# Residue swaps in a minibinder against ribose-phosphate diphosphokinase

The target is a bacterial ribose-phosphate diphosphokinase.

Target sequence: MEGKVTVLSPDAGGVKRAERYARHLDASVAFIYKRRDPVAHNESAALSMAGKVKDRHVLIVDDMIDTAGTVCNAAEMVREFGAKSVRITATHGIFSEPSLDRIKNAPVEEVIVTNTLPVASDIAALDKVKVLSIAPILAETLSAIFMDSSVSEIFLGENA

Starting binder: SDLSEEFEEIMEELKGASPDDAQRILQRYIERFVARFRDKGGSISPEERRELLSDFQTLIMFVVVRSNGWDDD

A model of the two together, with the target as the first chain:
Amino acid sequence: MEGKVTVLSPDAGGVKRAERYARHLDASVAFIYKRRDPVAHNESAALSMAGKVKDRHVLIVDDMIDTAGTVCNAAEMVREFGAKSVRITATHGIFSEPSLDRIKNAPVEEVIVTNTLPVASDIAALDKVKVLSIAPILAETLSAIFMDSSVSEIFLGENA
Amino acid sequence: SDLSEEFEEIMEELKGASPDDAQRILQRYIERFVARFRDKGGSISPEERRELLSDFQTLIMFVVVRSNGWDDD
Repeated sequence: MEGKVTVLSPDAGGVKRAERYARHLDASVAFIYKRRDPVAHNESAALSMAGKVKDRHVLIVDDMIDTAGTVCNAAEMVREFGAKSVRITATHGIFSEPSLDRIKNAPVEEVIVTNTLPVASDIAALDKVKVLSIAPILAETLSAIFMDSSVSEIFLGENA
Repeated sequence: SDLSEEFEEIMEELKGASPDDAQRILQRYIERFVARFRDKGGSISPEERRELLSDFQTLIMFVVVRSNGWDDD
């Protein structure tokens, strides 16, 4: 899969996770990051990309999708850099406003989440949205773990 | 870790399985974890939590890859 599939983190904070995913999939890794000029000049933050996406099937990965701003912006950049296909994957789908409009307009083949959280009917009705159904006891367990992880990240930072 | 060993076993099973069976294999792995989670009284360490969430995300992406035939084209 290394020459065919790239796992992409939409920000630099997720690179370590993306490398782990890519290793297990035998895929390549890429990420998007912000770079600032350290010599006193601050222009608008420019997004840069490390890793190859051209002519690849790209899986944008995050643990959740909320307003979808970050993942949809990443999809636009990845597509502009010549990806063969672009998919967004996350375990949890929150889908707060304005995610519906963002996802509708995003240049992606699919958005894949699970049923660990309820997915609003207008989101689930989009052809590009796929909700992977897992047994209710499993969905409840993953949701409980996610909620605990979210609290830890807010309180302790990403290093926790 | 025990989670890492179980995950590697499931990845090997997935590599040998049909695309249609991949979600069933994922669900079986999660069911084994849920049983272990309950045996620990519903507690896992922050490291175990991060590893588990990472493993589930990897499995989801693997199902996507297999469903599209990218590992066989």

All structures and outcomes here are computed predictions, and none has been checked at the bench.

## 1. S54→D

Swapping S54→D in the binder's third helix is predicted to stabilize the complex. The serine hydrogen-bonds to target R20, whereas the aspartate rests against target R17 and Y21 and hydrogen-bonds to the tyrosine. A negative charge probably suits this patch, with its neighboring arginines. Elsewhere, binder F33, F37 and F56 gain contacts, while Q23 loses its bond to the backbone of target S133. This variant becomes the template, the design on which further swaps are made.

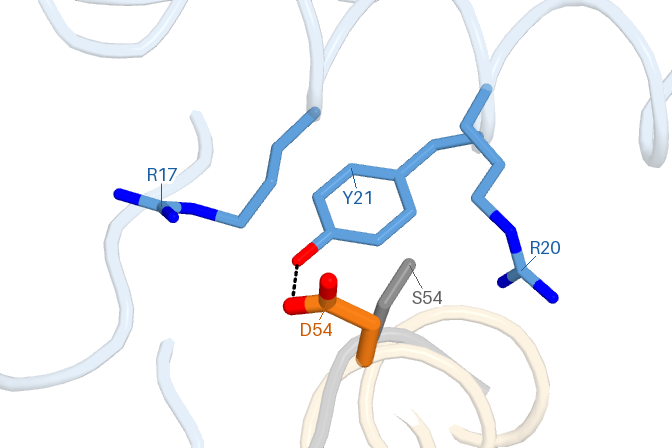
S54→D with the old side chain in gray, the new one in orange, and target R17, R20 and Y21 in blue. Throughout, dashed lines are the polar contacts of just the one model drawn; the text goes by what most predictions agree on, which may be fewer bonds.

## 2. D73→N

With D73→N, predicted affinity is about the same. This is the last residue of the binder's tail, and neither the template's aspartate nor the neutral asparagine keeps a steady hold on the target, so the charge seems to matter little. D73 stays.

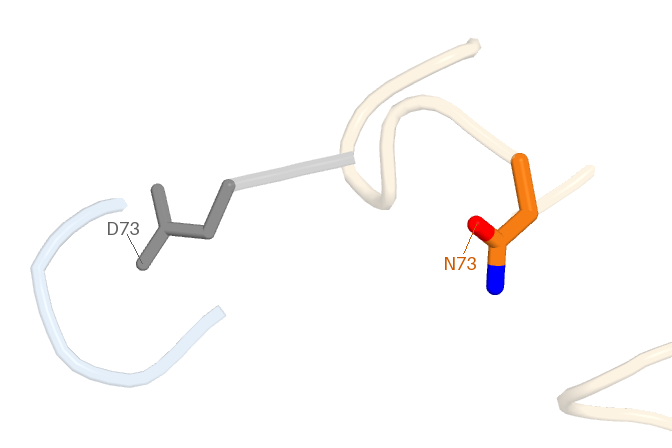
D73→N, with the old binder laid onto the new pose and no target residue near enough to draw.

## 3. F33→M

The helix 2 swap F33→M is computed to be neutral. The phenylalanine lies against target L138, T141 and L142, and the methionine keeps none of those contacts. Binder F37 also loses touch with target I145. The contacts alone would suggest a penalty, so this ring may contribute less than it appears to. The template is unchanged.

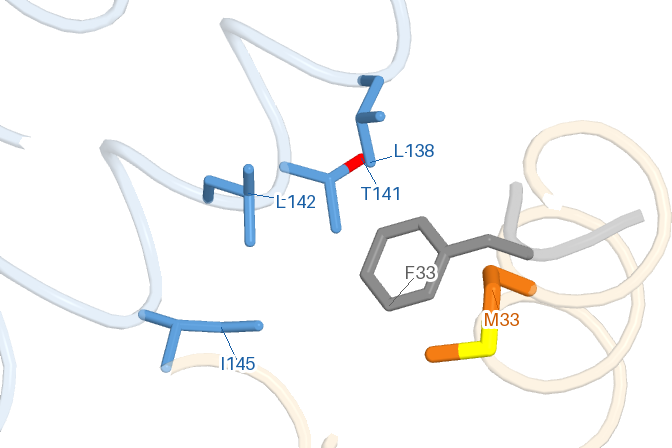
F33→M beside target L138, T141, L142 and I145.

## 4. R49→N and F62→I

Together, R49→N and F62→I in helix 3 leave predicted affinity essentially unchanged. Asparagine 49 still meets target I145 but gives up the arginine's salt bridge to target D148. Isoleucine 62 touches target L25, just as the phenylalanine does. A new salt bridge between binder R50 and target D63 may offset the lost one. Neither swap is kept.

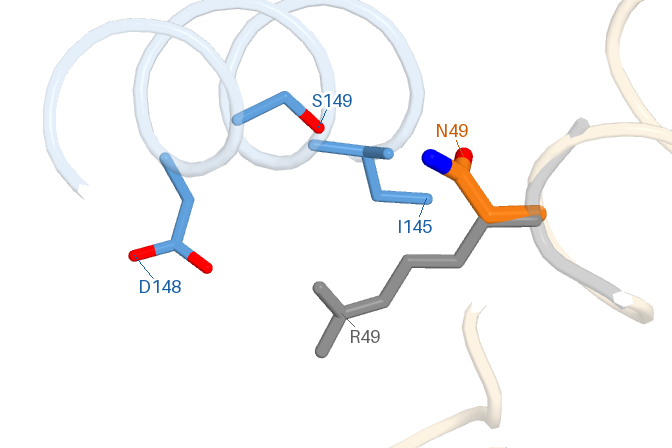
R49→N with target I145, D148 and S149.

## 5. F33→Y and R38→W

The helix 2 pair F33→Y and R38→W is predicted neither to stabilize nor to destabilize the complex. Like methionine, tyrosine at 33 drops the contacts with target L138, T141 and L142, again suggesting that they are dispensable. Binder R38 only grazes target I137, and the tryptophan finds no lasting partner despite its size. The template stays as it is.

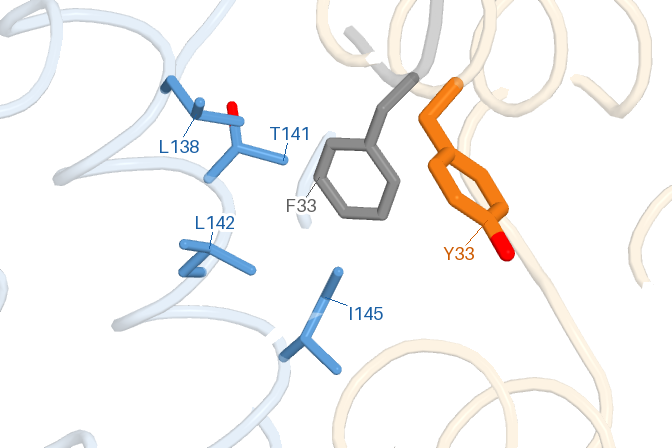
F33→Y next to target L138, T141, L142 and I145.

## 6. R50→D, N68→Y and W70→T

The combination of R50→D, N68→Y and W70→T is computed to be unfavorable. The variant cannot be placed reliably on the target, so only the old contacts offer clues.

In the template, N68 at the end of helix 3 hydrogen-bonds to target R87. W70, in the tail, lies across target V5, H57, L59 and R87 and hydrogen-bonds to H57. Threonine is too small to cover that surface, which makes it a plausible cause. R50→D removes a positive charge near target R17, but its own effect cannot be separated out. All three swaps are dropped.

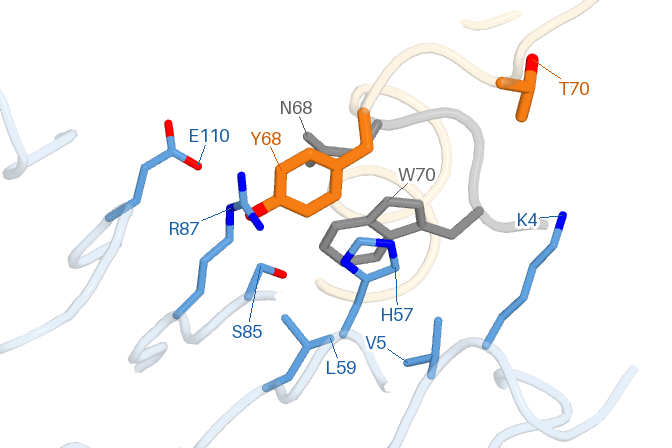
W70→T and N68→Y laid onto the earlier design's pose, with target residues including V5, H57, L59 and R87.

## 7. M61→L

Predicted affinity is higher with M61→L. Both side chains reach from helix 3 into the same largely hydrophobic pocket, made of target Y21, L25, L59, V61 and T89, so the contacts do not explain the gain. Leucine has fewer rotatable bonds than methionine and may pay less for being held still, or its shape may simply fit better. L61 goes into the template.

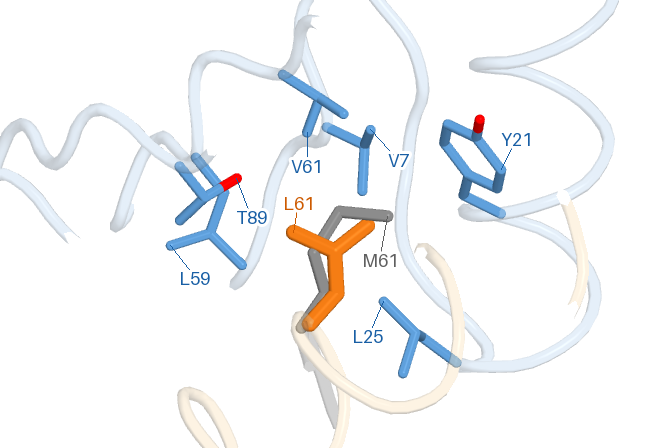
M61→L among target V7, Y21, L25, L59, V61 and T89.

## 8. M11→L, Q27→N and Q57→M

The variant carrying M11→L, Q27→N and Q57→M is computed to be favorable. In helix 3, Q57 touches target Y21 and V61 and hydrogen-bonds to T91. Methionine gives up that bonding and settles against target Y21 and A90. A nonpolar side chain may be cheaper to bury here than an amide, which has to shed its water.

In helix 1, L11 makes lighter contact with target H24 than the methionine does. In helix 2, N27 brushes target S133, I134, A135 and L138, where the glutamine has no steady contact. No single swap can take the credit, and all three are carried forward.

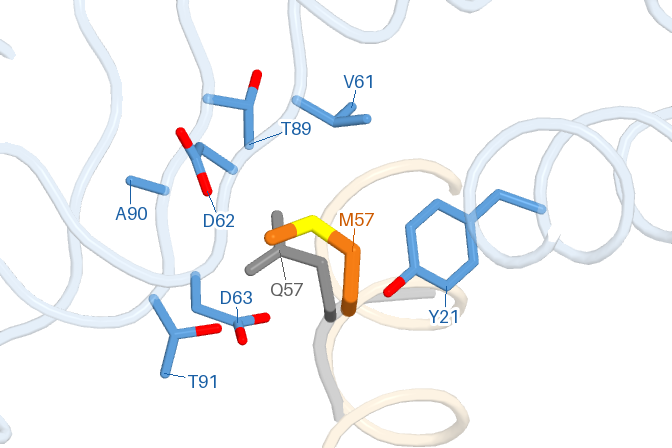
Q57→M with target residues including Y21, V61, T89, A90 and T91.

## 9. S43→Y and D55→K

Making S43→Y and D55→K together is predicted to destabilize the complex. Position 43 sits in a binder loop and does not engage the target with either side chain. The likelier cause is in helix 3, where D55 forms a salt bridge with target R20. Lysine breaks that pairing, brings the same charge as the arginine and finds no other partner. The template keeps S43 and D55.

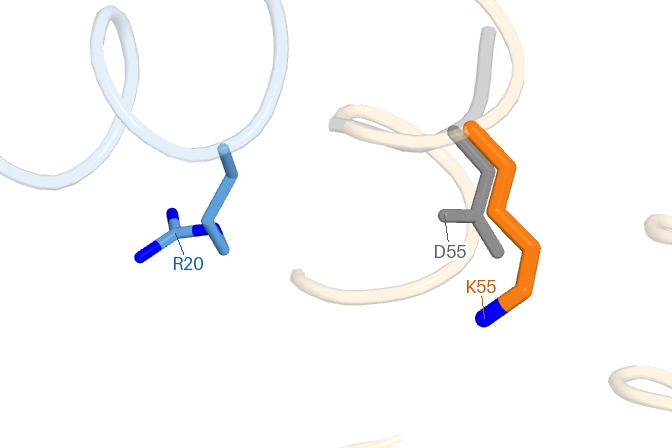
D55→K and target R20.

## 10. Q23→E and T58→I

With Q23→E and T58→I, predicted affinity is higher. In helix 3, T58 touches only target H24, while the larger, nonpolar isoleucine spreads over R20, Y21 and H24. In helix 2, Q23 merely skims target L132 and S133, but the glutamate hydrogen-bonds to the S133 backbone. Binder N27 also gains hydrogen bonds to the backbone of target S133 and A135. Either the broader packing or the firmer hold on this loop could be responsible, and both swaps join the template.

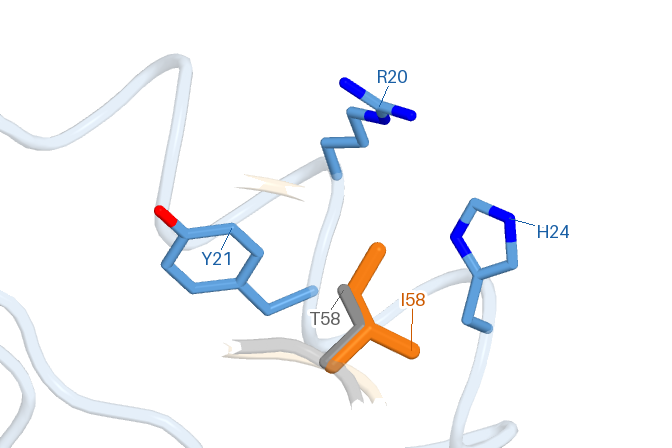
T58→I against target R20, Y21 and H24.

## 11. S67→Q and D72→E

S67→Q plus D72→E makes no real difference to predicted affinity. Position 67 is late in helix 3 and position 72 is in the tail. Neither has a lasting contact with the target before or after, and the rest of the interface is undisturbed. The swaps are not retained.

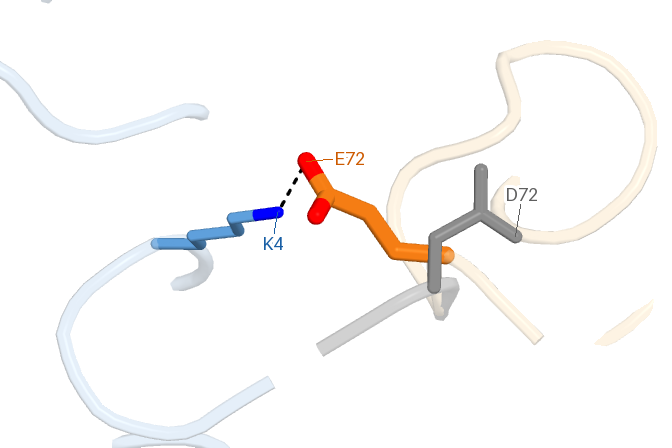
D72→E near target K4.

## 12. L11→V and L61→I

Predicted affinity is much lower with L11→V and L61→I. Isoleucine 61 still touches target Y21, L25, L59 and V61 but loses T89. At 11, the template's leucine now rests on target H24, which the shorter valine hardly reaches. The salt bridge from binder R50 to target D63 also disappears.

These changes look modest for so large a drop. Isoleucine branches closer to the backbone than leucine and may fit the pocket poorly, while valine is a weaker helix former. The two effects are not separated here, and the template keeps both leucines.

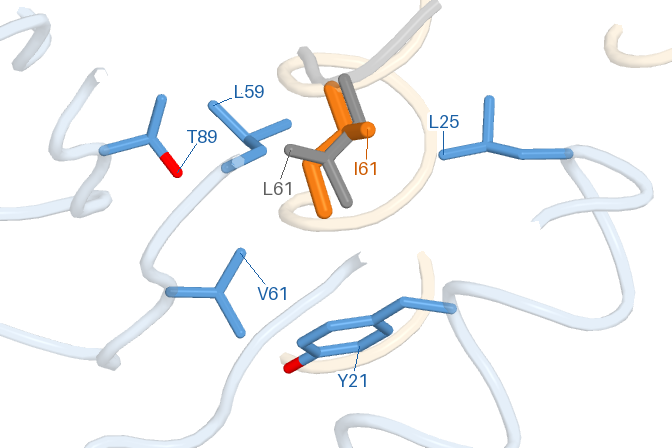
L61→I among target Y21, L25, L59, V61 and T89.

## 13. D72→E

On its own, D72→E is computed to be neutral. The aspartate has no steady partner, and the longer glutamate makes only glancing contact with target K4. This agrees with variant 11 and suggests that the length of this acidic tail residue matters little. D72 remains.

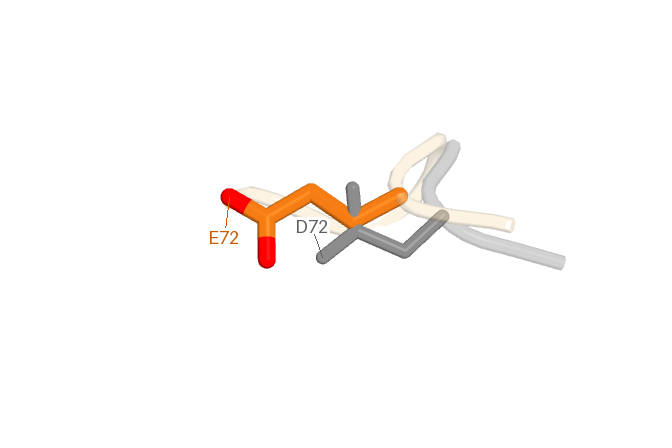
D72→E, with no target residue close enough to be shown.

## 14. L61→M and W70→L

The swaps L61→M and W70→L are predicted to destabilize the complex. Methionine 61 stays in its pocket, gaining target V7 and losing T89, but it reverses the favorable swap of variant 7. Leucine 70 still meets target H57 and R87, yet it misses V5 and L59 and lacks the ring NH needed to hydrogen-bond to H57. Binder N68 loses its bond to target R87 as well. Both swaps may contribute, and neither is kept.

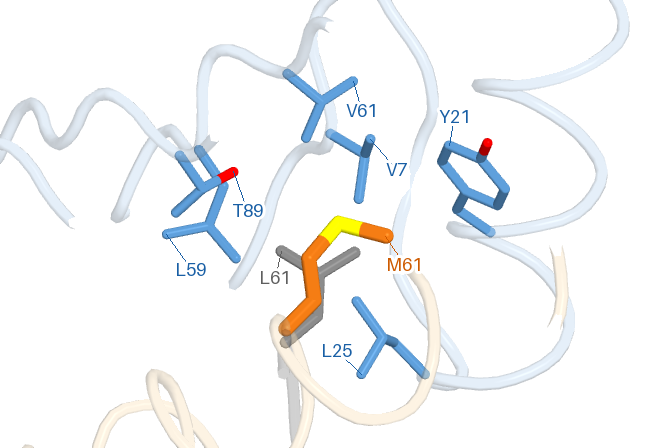
L61→M with target V7, Y21, L25, L59, V61 and T89.

## 15. F37→Y and F62→W

Combining F37→Y with F62→W is computed to be favorable. In helix 2, the tyrosine keeps the contact with target I145 and adds T141. In helix 3, F62 lies against target H24 and L25, whereas the tryptophan covers M1 and L25 and hydrogen-bonds to the H24 backbone. Neither phenylalanine nor the isoleucine of variant 4 can donate such a bond from its side chain. That may be part of the gain, though the tyrosine could matter too. Both enter the template.

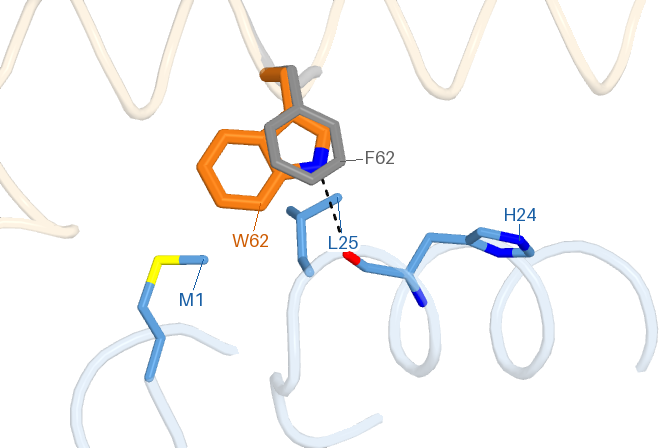
F62→W beside target M1, H24 and L25.

## 16. E23→L

E23→L lowers predicted affinity. The glutamate touches target S133 and hydrogen-bonds to its backbone, while leucine only grazes L132 and S133. Farther away, binder R50 loses its salt bridge to target D63, and binder M57 loses contact with target V61. Since this is a lone swap, it suggests that the loop's exposed backbone prefers a polar partner at 23. E23 stays.

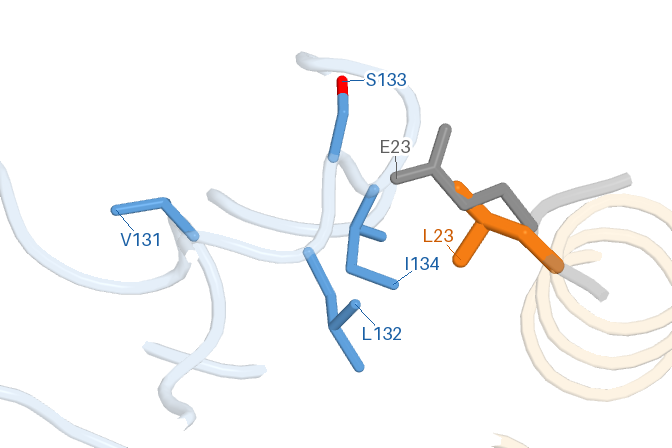
E23→L alongside target V131, L132, S133 and I134.

## 17. P46→K

Predicted affinity holds steady with P46→K. This position lies near the start of helix 3, where proline is usually tolerated, and neither residue makes a persistent contact with the target. A hydrogen bond appears between binder R38 and target T141 without evident benefit. The template keeps its proline.

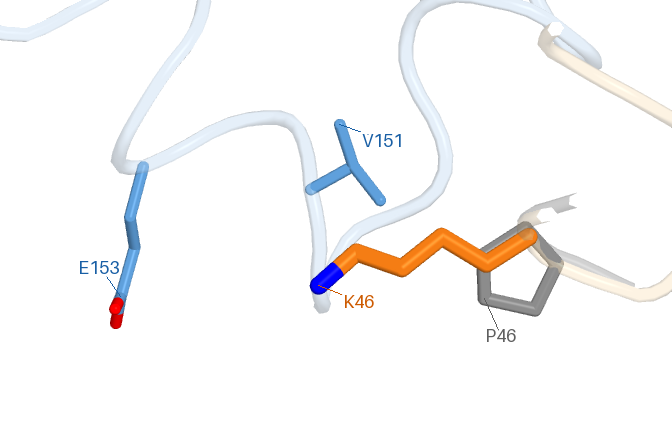
P46→K with target V151 and E153.

## 18. L52→V and R66→K

The helix 3 swaps L52→V and R66→K are predicted to stabilize the complex. Valine touches target F146, as the leucine does, and position 66 has no steady partner either way. The only other change is that binder E23 sits less snugly against target S133, so the contacts leave this gain unexplained. Both swaps are carried forward.

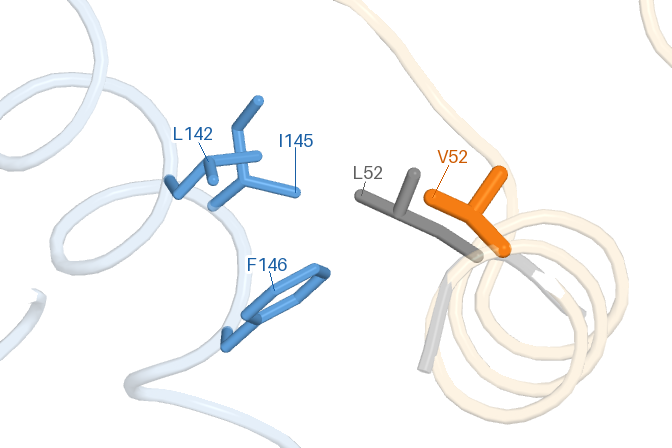
L52→V near target L142, I145 and F146.

## 19. L11→P and I58→E

The variant with L11→P and I58→E is computed to be unfavorable. Glutamate 58 keeps the contacts with target R20, Y21 and H24, and even adds a salt bridge to R20 and a hydrogen bond to H24. However, proline 11 loses the leucine's contact with target H24, and binder W62 and W70 lose hydrogen bonds to target H24 and K4, respectively. Proline may distort helix 1, and partly burying a charge at 58 may cost more than the new bonds repay. Neither swap is kept.

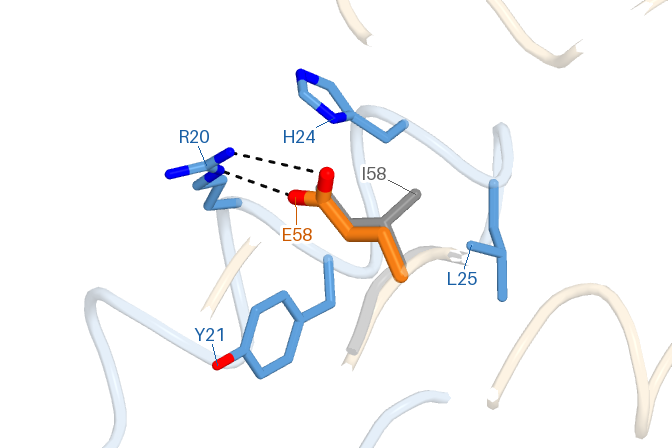
I58→E with target R20, Y21, H24 and L25.

## The best design and what the target favors

The best design is variant 18, with predicted affinity far higher than the starting binder's and a confidently modelled interface. It carries M11→L, Q23→E, Q27→N, F37→Y, L52→V, S54→D, Q57→M, T58→I, M61→L, F62→W and R66→K.

Final binder: SDLSEEFEEILEELKGASPDDAERILNRYIERFVARYRDKGGSISPEERREVLDDFMILILWVVVKSNGWDDD

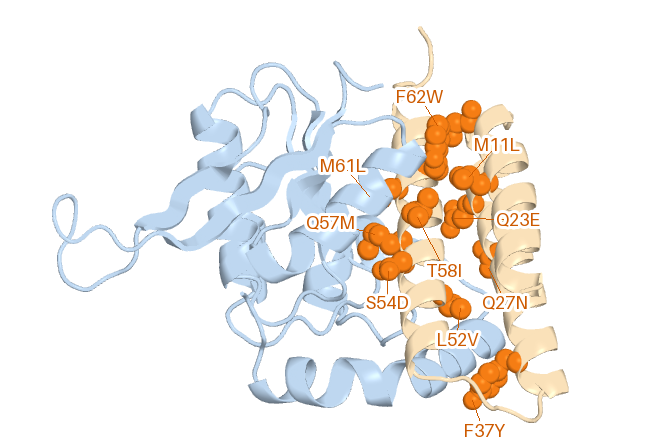
The final complex, with the target in pale blue, the binder in pale orange and side chains that differ from the start as orange spheres.

The predictions favor a hydrophobic face on binder helix 3, centered on a leucine at 61 in the pocket of target Y21, L25, L59, V61 and T89. Binder M57, I58 and W62 extend that face, though each arrives together with other swaps. Beside it, the predictions favor acids at binder 54 and 55, facing the target's R17, R20 and Y21 patch.

On helix 2, they favor hydrogen-bonding side chains at 23 and 27, near the backbone of target S133 to A135. Nonpolar or aromatic residues at binder 30, 34 and 37 cover the target helix from L138 to I145. Toward the tail, the favored arrangement is a large aromatic at 70 over target V5, H57, L59 and R87, with binder N68 bonding to R87. Binder positions 33, 46, 72 and 73 tolerate the swaps tried.

Single swaps argue against leucine at 23, serine at 54 and methionine at 61. With less certainty, because the swaps come in groups, the predictions also favor avoiding lysine at 55, glutamate at 58, isoleucine at 61, valine or proline at 11, and a smaller side chain in place of W70.